# Designing a minibinder against a Mycoplasma phosphoesterase

## The starting design

The starting design was an 81-residue minibinder with one strand and three helices, modelled against the edge of a β-sheet in a Mycoplasma phosphoesterase. All structures and binding effects described here were inferred by computation, and none was observed experimentally.

Target sequence: MKKILAISDNHGNKKIVDKILSIEEYDLAIHLGDSEFDSKWANSRFDYAVEGNNDFNGLPLEIKFTFEGLNFLIMHGHTRGIYVHNWDNLPIKIAKQENIDVLIHGHSHIPYIIEKQGVFTSCPGSTTIPRTSDGPTYSVYTIKNRKIYGEIKSIPML

Starting binder sequence: QLRLPGSQRFFFSPSDDPFNKEDYRDMAEELFGFSDEEFDRELERVKREFGGPEVPGFDQKLMEQLEEVYDERMREELRRQ

Modelled complex:
Amino acid sequence: MKKILAISDNHGNKKIVDKILSIEEYDLAIHLGDSEFDSKWANSRFDYAVEGNNDFNGLPLEIKFTFEGLNFLIMHGHTRGIYVHNWDNLPIKIAKQENIDVLIHGHSHIPYIIEKQGVFTSCPGSTTIPRTSDGPTYSVYTIKNRKIYGEIKSIPML
Amino acid sequence: QLRLPGSQRFFFSPSDDPFNKEDYRDMAEELFGFSDEEFDRELERVKREFGGPEVPGFDQKLMEQLEEVYDERMREELRRQ
């Protein structure tokens, strides 16, 4: 059984990222973009990290990988047009078009988990600039033999 | 306004995968801290009330039941504080 820790849209707040990495248990860590740091910072902390629209760091725009029997596609989402008006439908369409099981993205700052039409899509939200009443968030996914359990975790606001 | 642990939780298993009891036992221990005895009890309850693993949606119903038991346990703990 394996865990993925996902962090997105910290927008220059490295202290909150390091805090989350220190308190969570995980086998993989992924970053869904808009860290606002260079690739050295991201690659020293995350197994996979993508470039967001506020990044100028040369990280990949999209990454596909297989983990625990599931096919993942991760992206920030800005290059595919994912945003606040389509967060609950466009990611599903992309996942089906790409024939993948799990799509995790950033950009919208809207934390969510949806399973629909045989695909799992999710956004961790933002650790720093929340756009929903959920406040600052990140996500954890627990995977066993192609089964996935996801959770959006809230960060107390100061 | 009070914030509950985890604002959203969601379980998914690809359709057509055969039920594997041990996978769910491992998840129940990791996610919710269930002993083998607690897991077996809830598994048998779901079988009795919903139907066996061959019934579509069994995996989802099992995870929902485990989650419900865990959440009630956490609510009881909060009441004692």

The binder extended the target's sheet, with Gln8, Phe10 and Phe12 forming backbone hydrogen bonds to the target's Ile152, Gly150 and Ile148. On one face, Phe10 and Phe12 lay against the target's Ile113, Glu115 and Phe120. On the other, the binder's first helix covered the target's Lys144 and Lys147, while side chains from the strand and the first and third helices surrounded the target's Tyr149.

Each round changed the working design, the best so far, and was compared with it. Changes always came in groups, so the reasons offered for individual residues are inferences.

## Round 1: Ser13Gly/Asp23Glu/Glu67Asp

Ser13 only grazed the target's Arg146 and Lys147. Asp23 hydrogen-bonded to the target's Asn145 and formed a salt bridge with Lys147, and Glu67 hydrogen-bonded to its Tyr149.

Predicted binding was much weaker, with no reliable placement of the binder. Both acids kept their charge but changed reach, which may have misaligned their bonds, and glycine may have loosened the end of the strand.

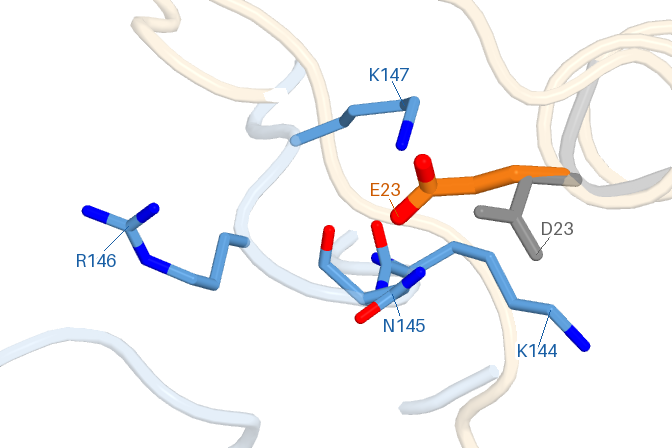
Asp23Glu overlaid on the earlier pose near Asn145 and Lys147, with the old side chain gray, the new one orange and target residues blue. Throughout, dashed lines are the polar contacts of just the one model drawn; the description keeps to bonds found in a majority of the models.

## Round 2: Arg9Lys/Asp23Trp

Arg9 lay against the target's Tyr149 and paired with its Glu151, while Asp23 met its Lys144, Asn145 and Lys147.

The pair was predicted to impair binding severely, and no dependable pose emerged. Lysine lacks arginine's flat group for resting on a ring, and tryptophan may have been too bulky beside the target's loop.

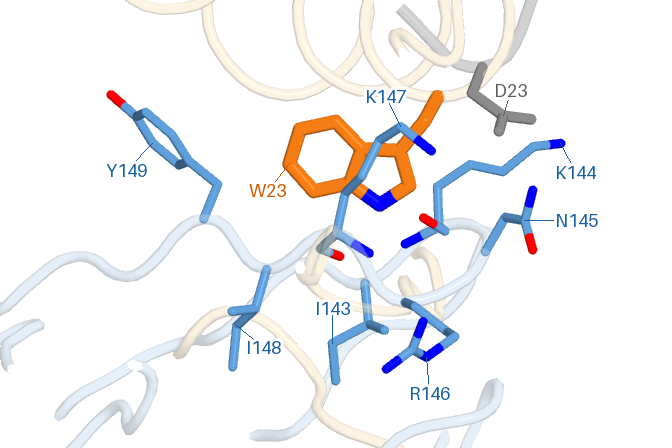
Asp23Trp overlaid on the earlier pose near the target's Lys144, Asn145 and Lys147.

## Round 3: Phe10Leu/Met63Gln

Phe10 rested on the target's Ile113, and Met63, in the third helix, touched its Tyr149.

The modelled interaction got far weaker, leaving the binder's position uncertain. Glutamine put a polar amide where methionine had given nonpolar cover, and leucine favors strands less than phenylalanine does. Either could have contributed.

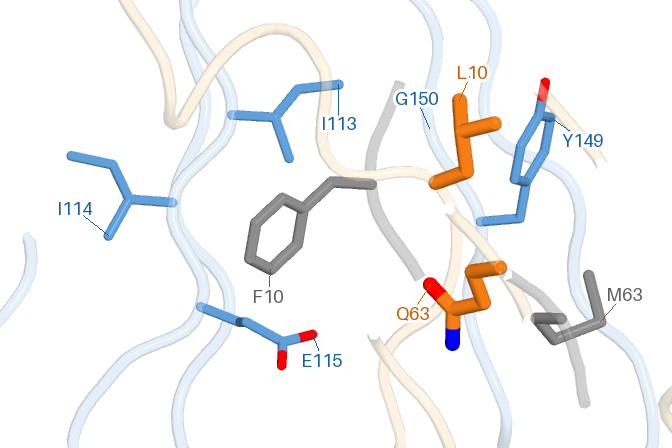
Phe10Leu and Met63Gln with the target's Ile113, Glu115 and Tyr149.

## Round 4: Phe12His/Pro14Ile/Glu30Tyr

Phe12 sat among the target's Glu115, Gly118, Phe120 and Ile148. Pro14 touched the target's Leu70, and Glu30 formed a salt bridge with its Lys3.

These changes were predicted to diminish binding greatly, and the complex could not be modelled with confidence. A polar ring in a largely hydrophobic site, a less rigid loop and a lost charge pair were all plausible causes.

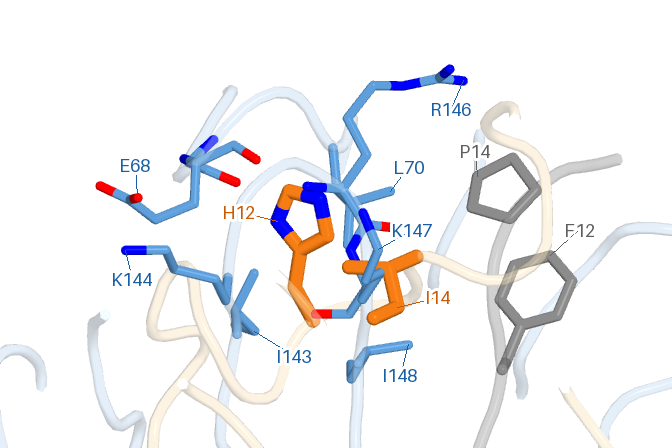
Phe12His and Pro14Ile overlaid on the earlier pose, with the target's Leu70, Arg146 and Ile148.

## Round 5: Leu4Phe/Phe10Thr/Met27Phe

Leu4, in the N-terminal loop, had no lasting target contact. Phe10 lay on the target's Ile113, and Met27 touched its Met1, Lys144 and Lys147.

Predicted binding was much stronger, and this became the working design. Phe4 reached the target's Trp87, Ile110 and Thr132. Thr10 kept the strand pairing, hydrogen-bonded to the backbone of the target's Ile113 and touched Glu115. Phe27 retained methionine's partners and added the target's Thr142 and Tyr149. A β-branched residue probably suited the strand, and the ring at 27 may have filled the space beneath the helix better.

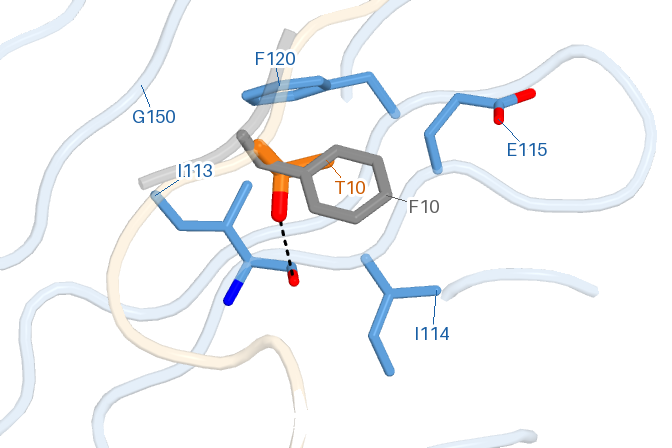
Phe10Thr beside the target's Ile113, Glu115 and Gly150.

## Round 6: Ser13Asn/Asp17Asn/Glu67Asp

Ser13 lay at the fringe of the interface, Asp17 paired with the target's Arg146, and Glu67 hydrogen-bonded to its Tyr149.

Modelled binding weakened sharply, with no trustworthy pose. Asn17 gave up a charge, but Glu67Asp was the change shared with round 1, suggesting that aspartate might be too short to reach the tyrosine.

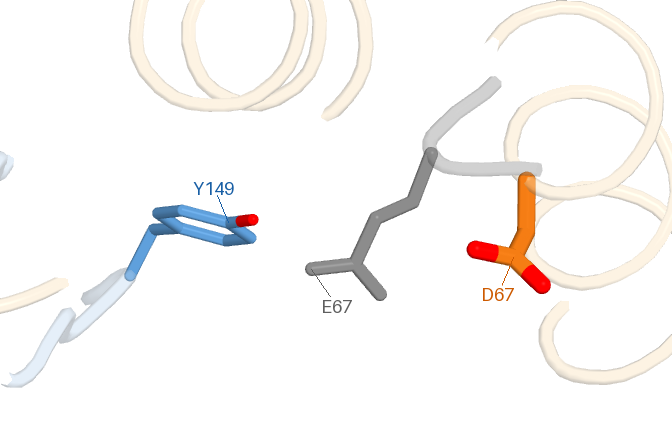
Glu67Asp overlaid on the earlier pose beside the target's Tyr149.

## Round 7: Asp23Ser/Glu30Asn

These first-helix acids formed salt bridges with the target, Asp23 with Lys147 and Glu30 with Lys3.

Replacing both was predicted to impair binding heavily, and the binder found no convincing position. The small, neutral replacements offered neither charge pairing nor much nonpolar surface, and both are poor helix formers.

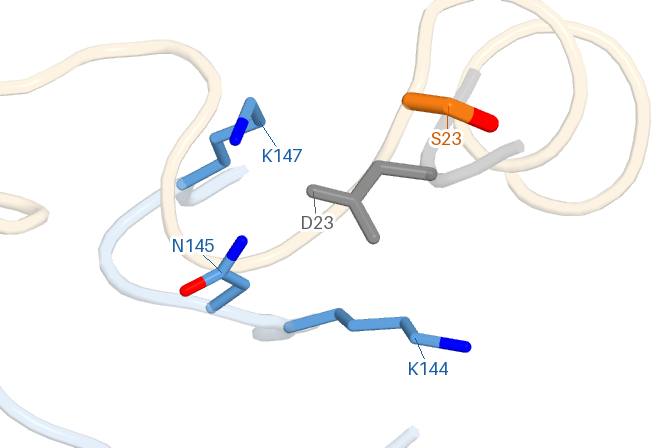
Asp23Ser overlaid on the earlier pose near the target's Lys144, Asn145 and Lys147.

## Round 8: Arg9Ala/Glu30Met/Met63Leu

Arg9 and Met63 both touched the target's Tyr149. Arg9 also paired with the target's Glu151, and Glu30 with its Lys3.

The modelled interaction became much weaker and its geometry uncertain. Neither salt bridge remained possible, and alanine probably left part of the tyrosine uncovered.

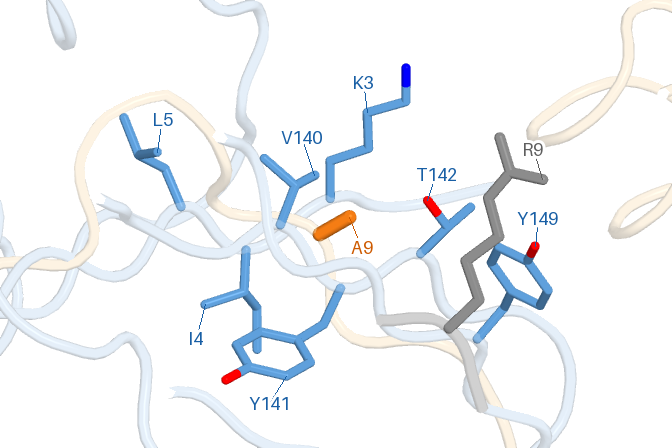
Arg9Ala overlaid on the earlier pose, with the target's Lys3, Thr142 and Tyr149.

## Round 9: Tyr24Phe/Leu31Tyr

In the first helix, Tyr24 rested against the target's Lys147, and Leu31 against its Thr142 and Tyr149.

Predicted binding was far weaker, and no reliable complex was obtained. Tyrosine at 31 may have crowded the space beside Phe27, though the hydroxyl lost at 24 could also have mattered.

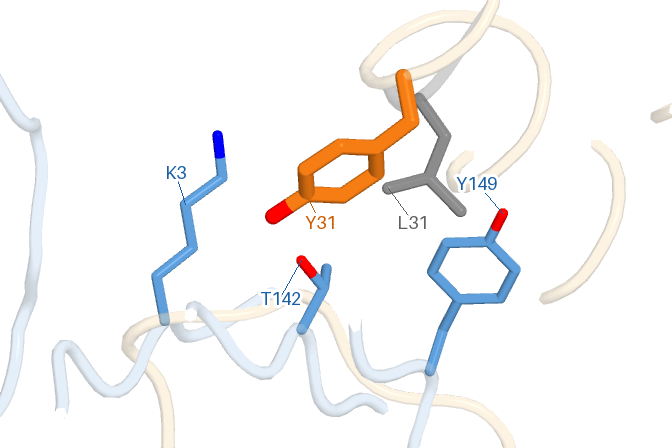
Leu31Tyr overlaid on the earlier pose near the target's Lys3, Thr142 and Tyr149.

## Round 10: Phe4Tyr/Thr10Val/Asp23Ile

Phe4 touched the target's Trp87, Ile110 and Thr132. Thr10 hydrogen-bonded to the backbone of the target's Ile113, and Asp23 bonded with its Asn145 and Lys147.

The changes were predicted to improve binding and were carried forward. Tyr4 made no lasting contact. Val10 gave up threonine's side-chain hydrogen bond but lay against the target's Ile113 and Phe120. Ile23 rested on the target's Asn145 and Lys147, and the binder's Ser13 gained a hydrogen bond to that lysine. Nonpolar packing, including against the lysine's carbon chain, apparently made up for the lost contacts.

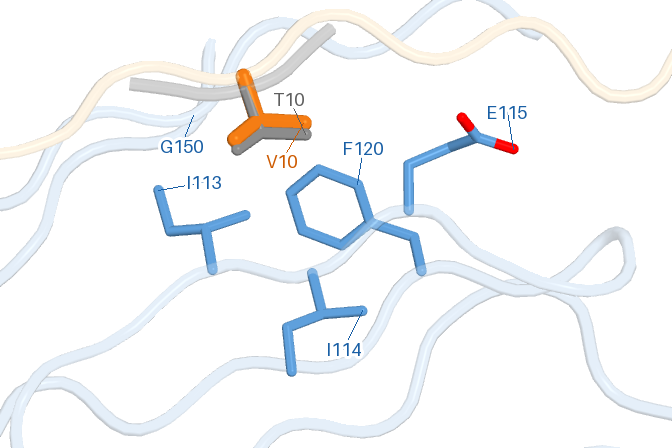
Thr10Val among the target's Ile113, Glu115 and Phe120.

## Round 11: Val10Thr/Asp17Thr/Ile23Asp

Val10 touched the target's Ile113 and Phe120, and Ile23 its Asn145 and Lys147. Asp17 by now had no persistent partner.

The set was predicted to diminish binding greatly, leaving no credible pose. Restoring polar residues at 10 and 23 may have cost packing. Both had been present in the round 5 design, however, so the contacts did not explain so large a loss.

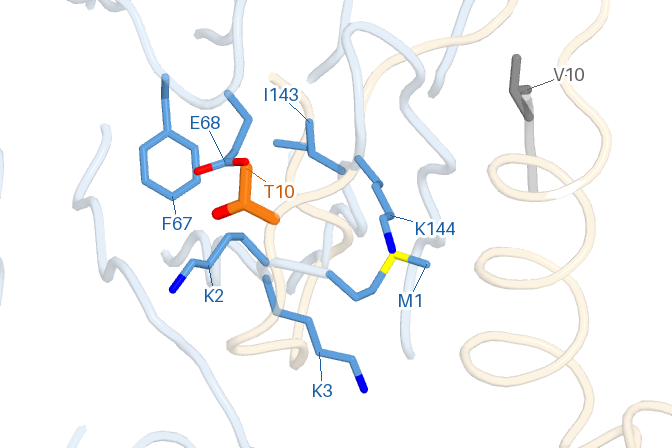
Val10Thr overlaid on the earlier pose, with the target's Lys3, Phe67 and Ile143.

## Round 12: Asp17Thr/Phe34Met

Asp17 and Phe34 both sat in loops, and neither was in regular contact with the target.

The modelled interaction got stronger, and the variant became the working design. Thr17 lay against the target's Arg146 and hydrogen-bonded to Lys147, while Met34 stayed off the interface. The binder's Asp16 gained a salt bridge with Arg146 and Ile23 reached the target's Lys144, although contacts with the target's Leu70 and Val119 were lost. The loop around Thr17 probably fitted these basic residues better. Asp17Thr alone was therefore unlikely to explain round 11.

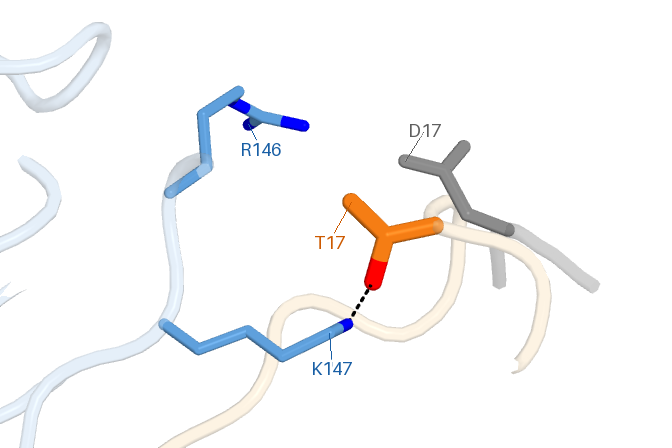
Asp17Thr beside the target's Arg146 and Lys147.

## Round 13: Arg9Asn/Val10Gln/Glu30Leu

Arg9 lay along the target's Tyr149 and Glu151, Val10 touched its Ile113, Glu115 and Phe120, and Glu30 paired with its Lys3.

Predicted binding fell steeply, with the binder's placement unresolved. Adjacent amide side chains may have destabilized the strand and weakened its packing, and leucine could not pair with the lysine.

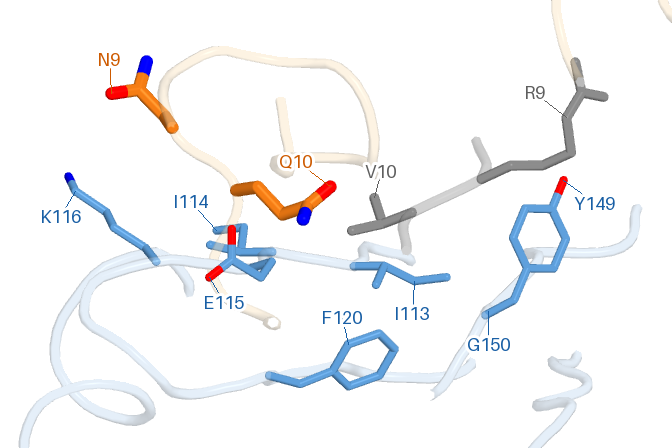
Val10Gln and Arg9Asn overlaid on the earlier pose near the target's Ile113, Phe120 and Tyr149.

## Round 14: Val10Phe/Ile23Asp/Phe50Tyr

Val10 sat against the target's Ile113, Glu115 and Phe120, and Ile23 against its Lys144, Asn145 and Lys147. Phe50, in the second helix, was away from the interface.

Predicted binding was weaker. Phe10 kept the strand pairing but missed the target's Phe120, and Tyr50 made no lasting contact. Asp23 regained its hydrogen bond and salt bridge, while Ser13 lost its hold on the target's Lys147 and Thr17 traded packing on Arg146 for a hydrogen bond. This mirrored round 10, suggesting that valine at 10, isoleucine at 23, or both fitted better.

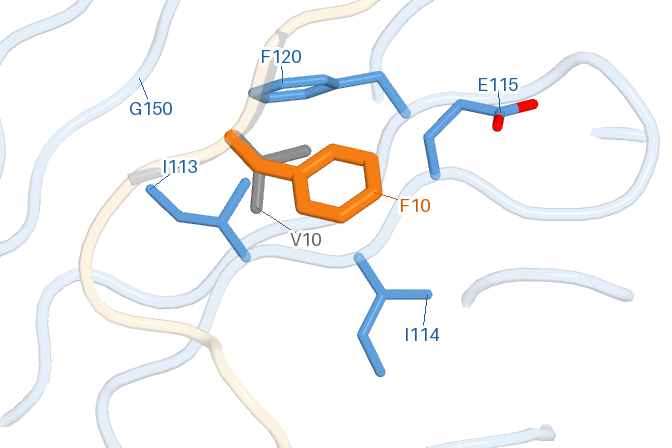
Val10Phe with the target's Ile113, Glu115 and Phe120.

## Round 15: Arg3Ile/Phe12Met/Glu67Arg

Arg3 had no regular target partner. Phe12 occupied the site lined by the target's Phe120 and Ile148, and Glu67 hydrogen-bonded to its Tyr149.

The modelled interaction got much weaker. Ile3 remained unengaged, and Met12 stayed in the site, leaving the target's Gly118 and reaching Asp101 and Val119. Arg67 kept the tyrosine hydrogen bond and added a salt bridge with the target's Glu151, but Thr17 lost its contacts. The new contacts gave little sign of so large a drop; flexible methionine may have filled the site less well than a rigid ring.

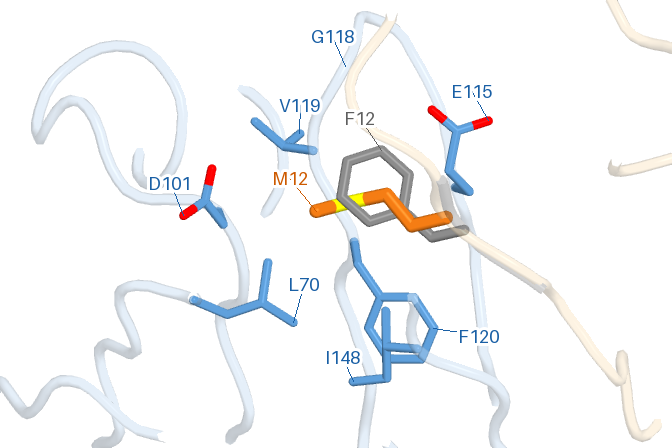
Phe12Met among the target's Asp101, Val119, Phe120 and Ile148.

## Round 16: Phe11Glu/Phe12Trp/Ile23Trp

Phe11 covered the target's Lys147, Ile148 and Tyr149. Phe12 lay against the target's Phe120 and Ile148, and Ile23 against its Lys144, Asn145 and Lys147.

The combination was predicted to impair binding severely and gave no dependable pose. Glutamate put a charge where an aromatic ring had packed, and either tryptophan may have been too large.

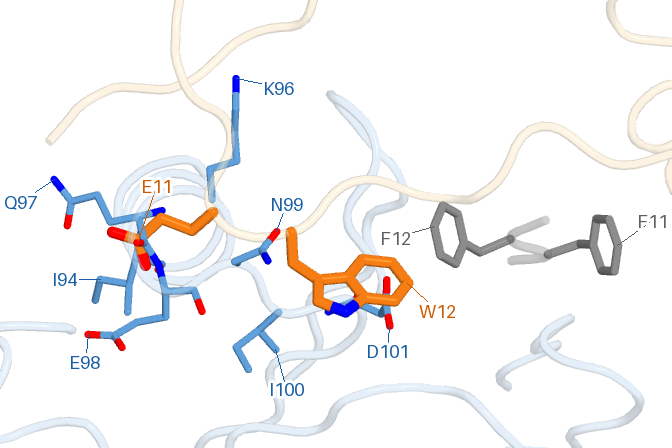
Phe12Trp and Phe11Glu overlaid on the earlier pose, with the target's Ile94, Ile100 and Asp101.

## Round 17: Arg3Tyr/Phe12Gly/Phe27Trp

Arg3 was unengaged, and Phe12 lay against the target's Phe120 and Ile148. Phe27 spanned the target's Met1, Thr142, Lys144, Lys147 and Tyr149.

Predicted binding was far weaker, with no well-defined complex. Glycine probably emptied the hydrophobic site and loosened the strand, while tryptophan may have overfilled the space under the helix.

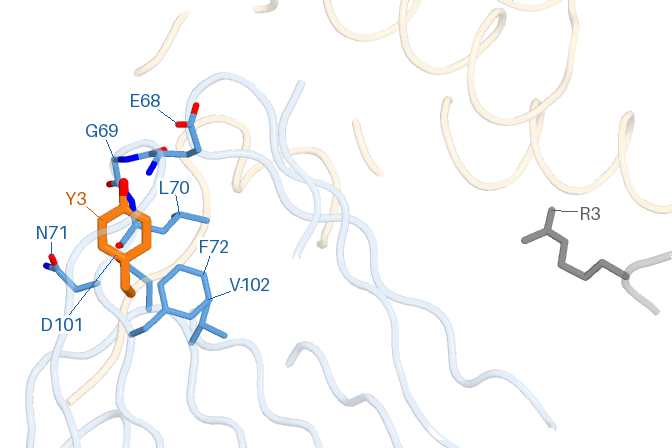
Arg3Tyr overlaid on the earlier pose, with the target's Glu68, Leu70 and Asn71.

## The final design

The best design came from round 12 and differed from the start by Leu4Tyr/Phe10Val/Asp17Thr/Asp23Ile/Met27Phe/Phe34Met. Its predicted binding was much stronger than the starting design's, and its interface was modelled with confidence.

Final binder sequence: QLRYPGSQRVFFSPSDTPFNKEIYRDFAEELFGMSDEEFDRELERVKREFGGPEVPGFDQKLMEQLEEVYDERMREELRRQ

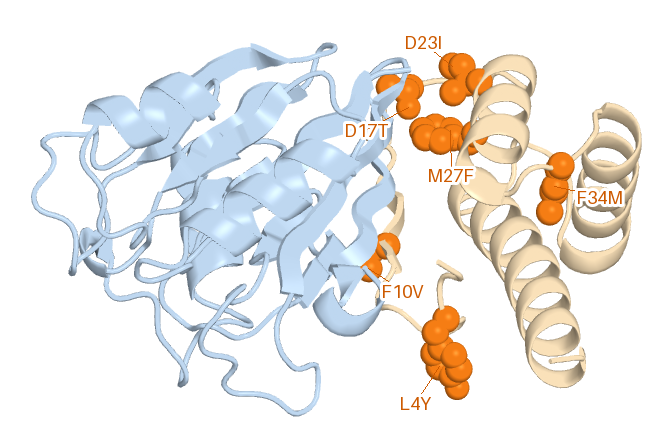
The final complex, with the target pale blue, the binder pale orange and side chains that differ from the start shown as orange spheres.

## What this target wants from a binder

The predictions favored a binder strand paired with the target's edge from Ile148 to Ile152. Along it, they favored a compact β-branched residue at 10, best of all valine, and phenylalanine at 11 and 12. Every variant that replaced Phe12 had much weaker predicted binding, though each carried other changes.

Around the target's Tyr149, the favored arrangement was packing from the binder's Arg9, Phe11, Phe27, Leu31, Phe32 and Met63, with a hydrogen bond from Glu67. The target's basic stretch from Lys144 to Lys147 was best met by a mixture of Ile23, Tyr24 and Phe27 for packing, Ser13 and Thr17 for hydrogen bonds, and Asp16 and Asp26 for salt bridges. Glu30 supplied a partner for the target's Lys3.

The predictions disfavored variants with tryptophan at 12, 23 or 27, tyrosine at 31, a shorter acid at 67, or replacements for Arg9 or Glu30, although none of these was tested alone. Extra salt bridges did not ensure stronger modelled binding, and well-fitted packing around the paired strand appeared to matter more.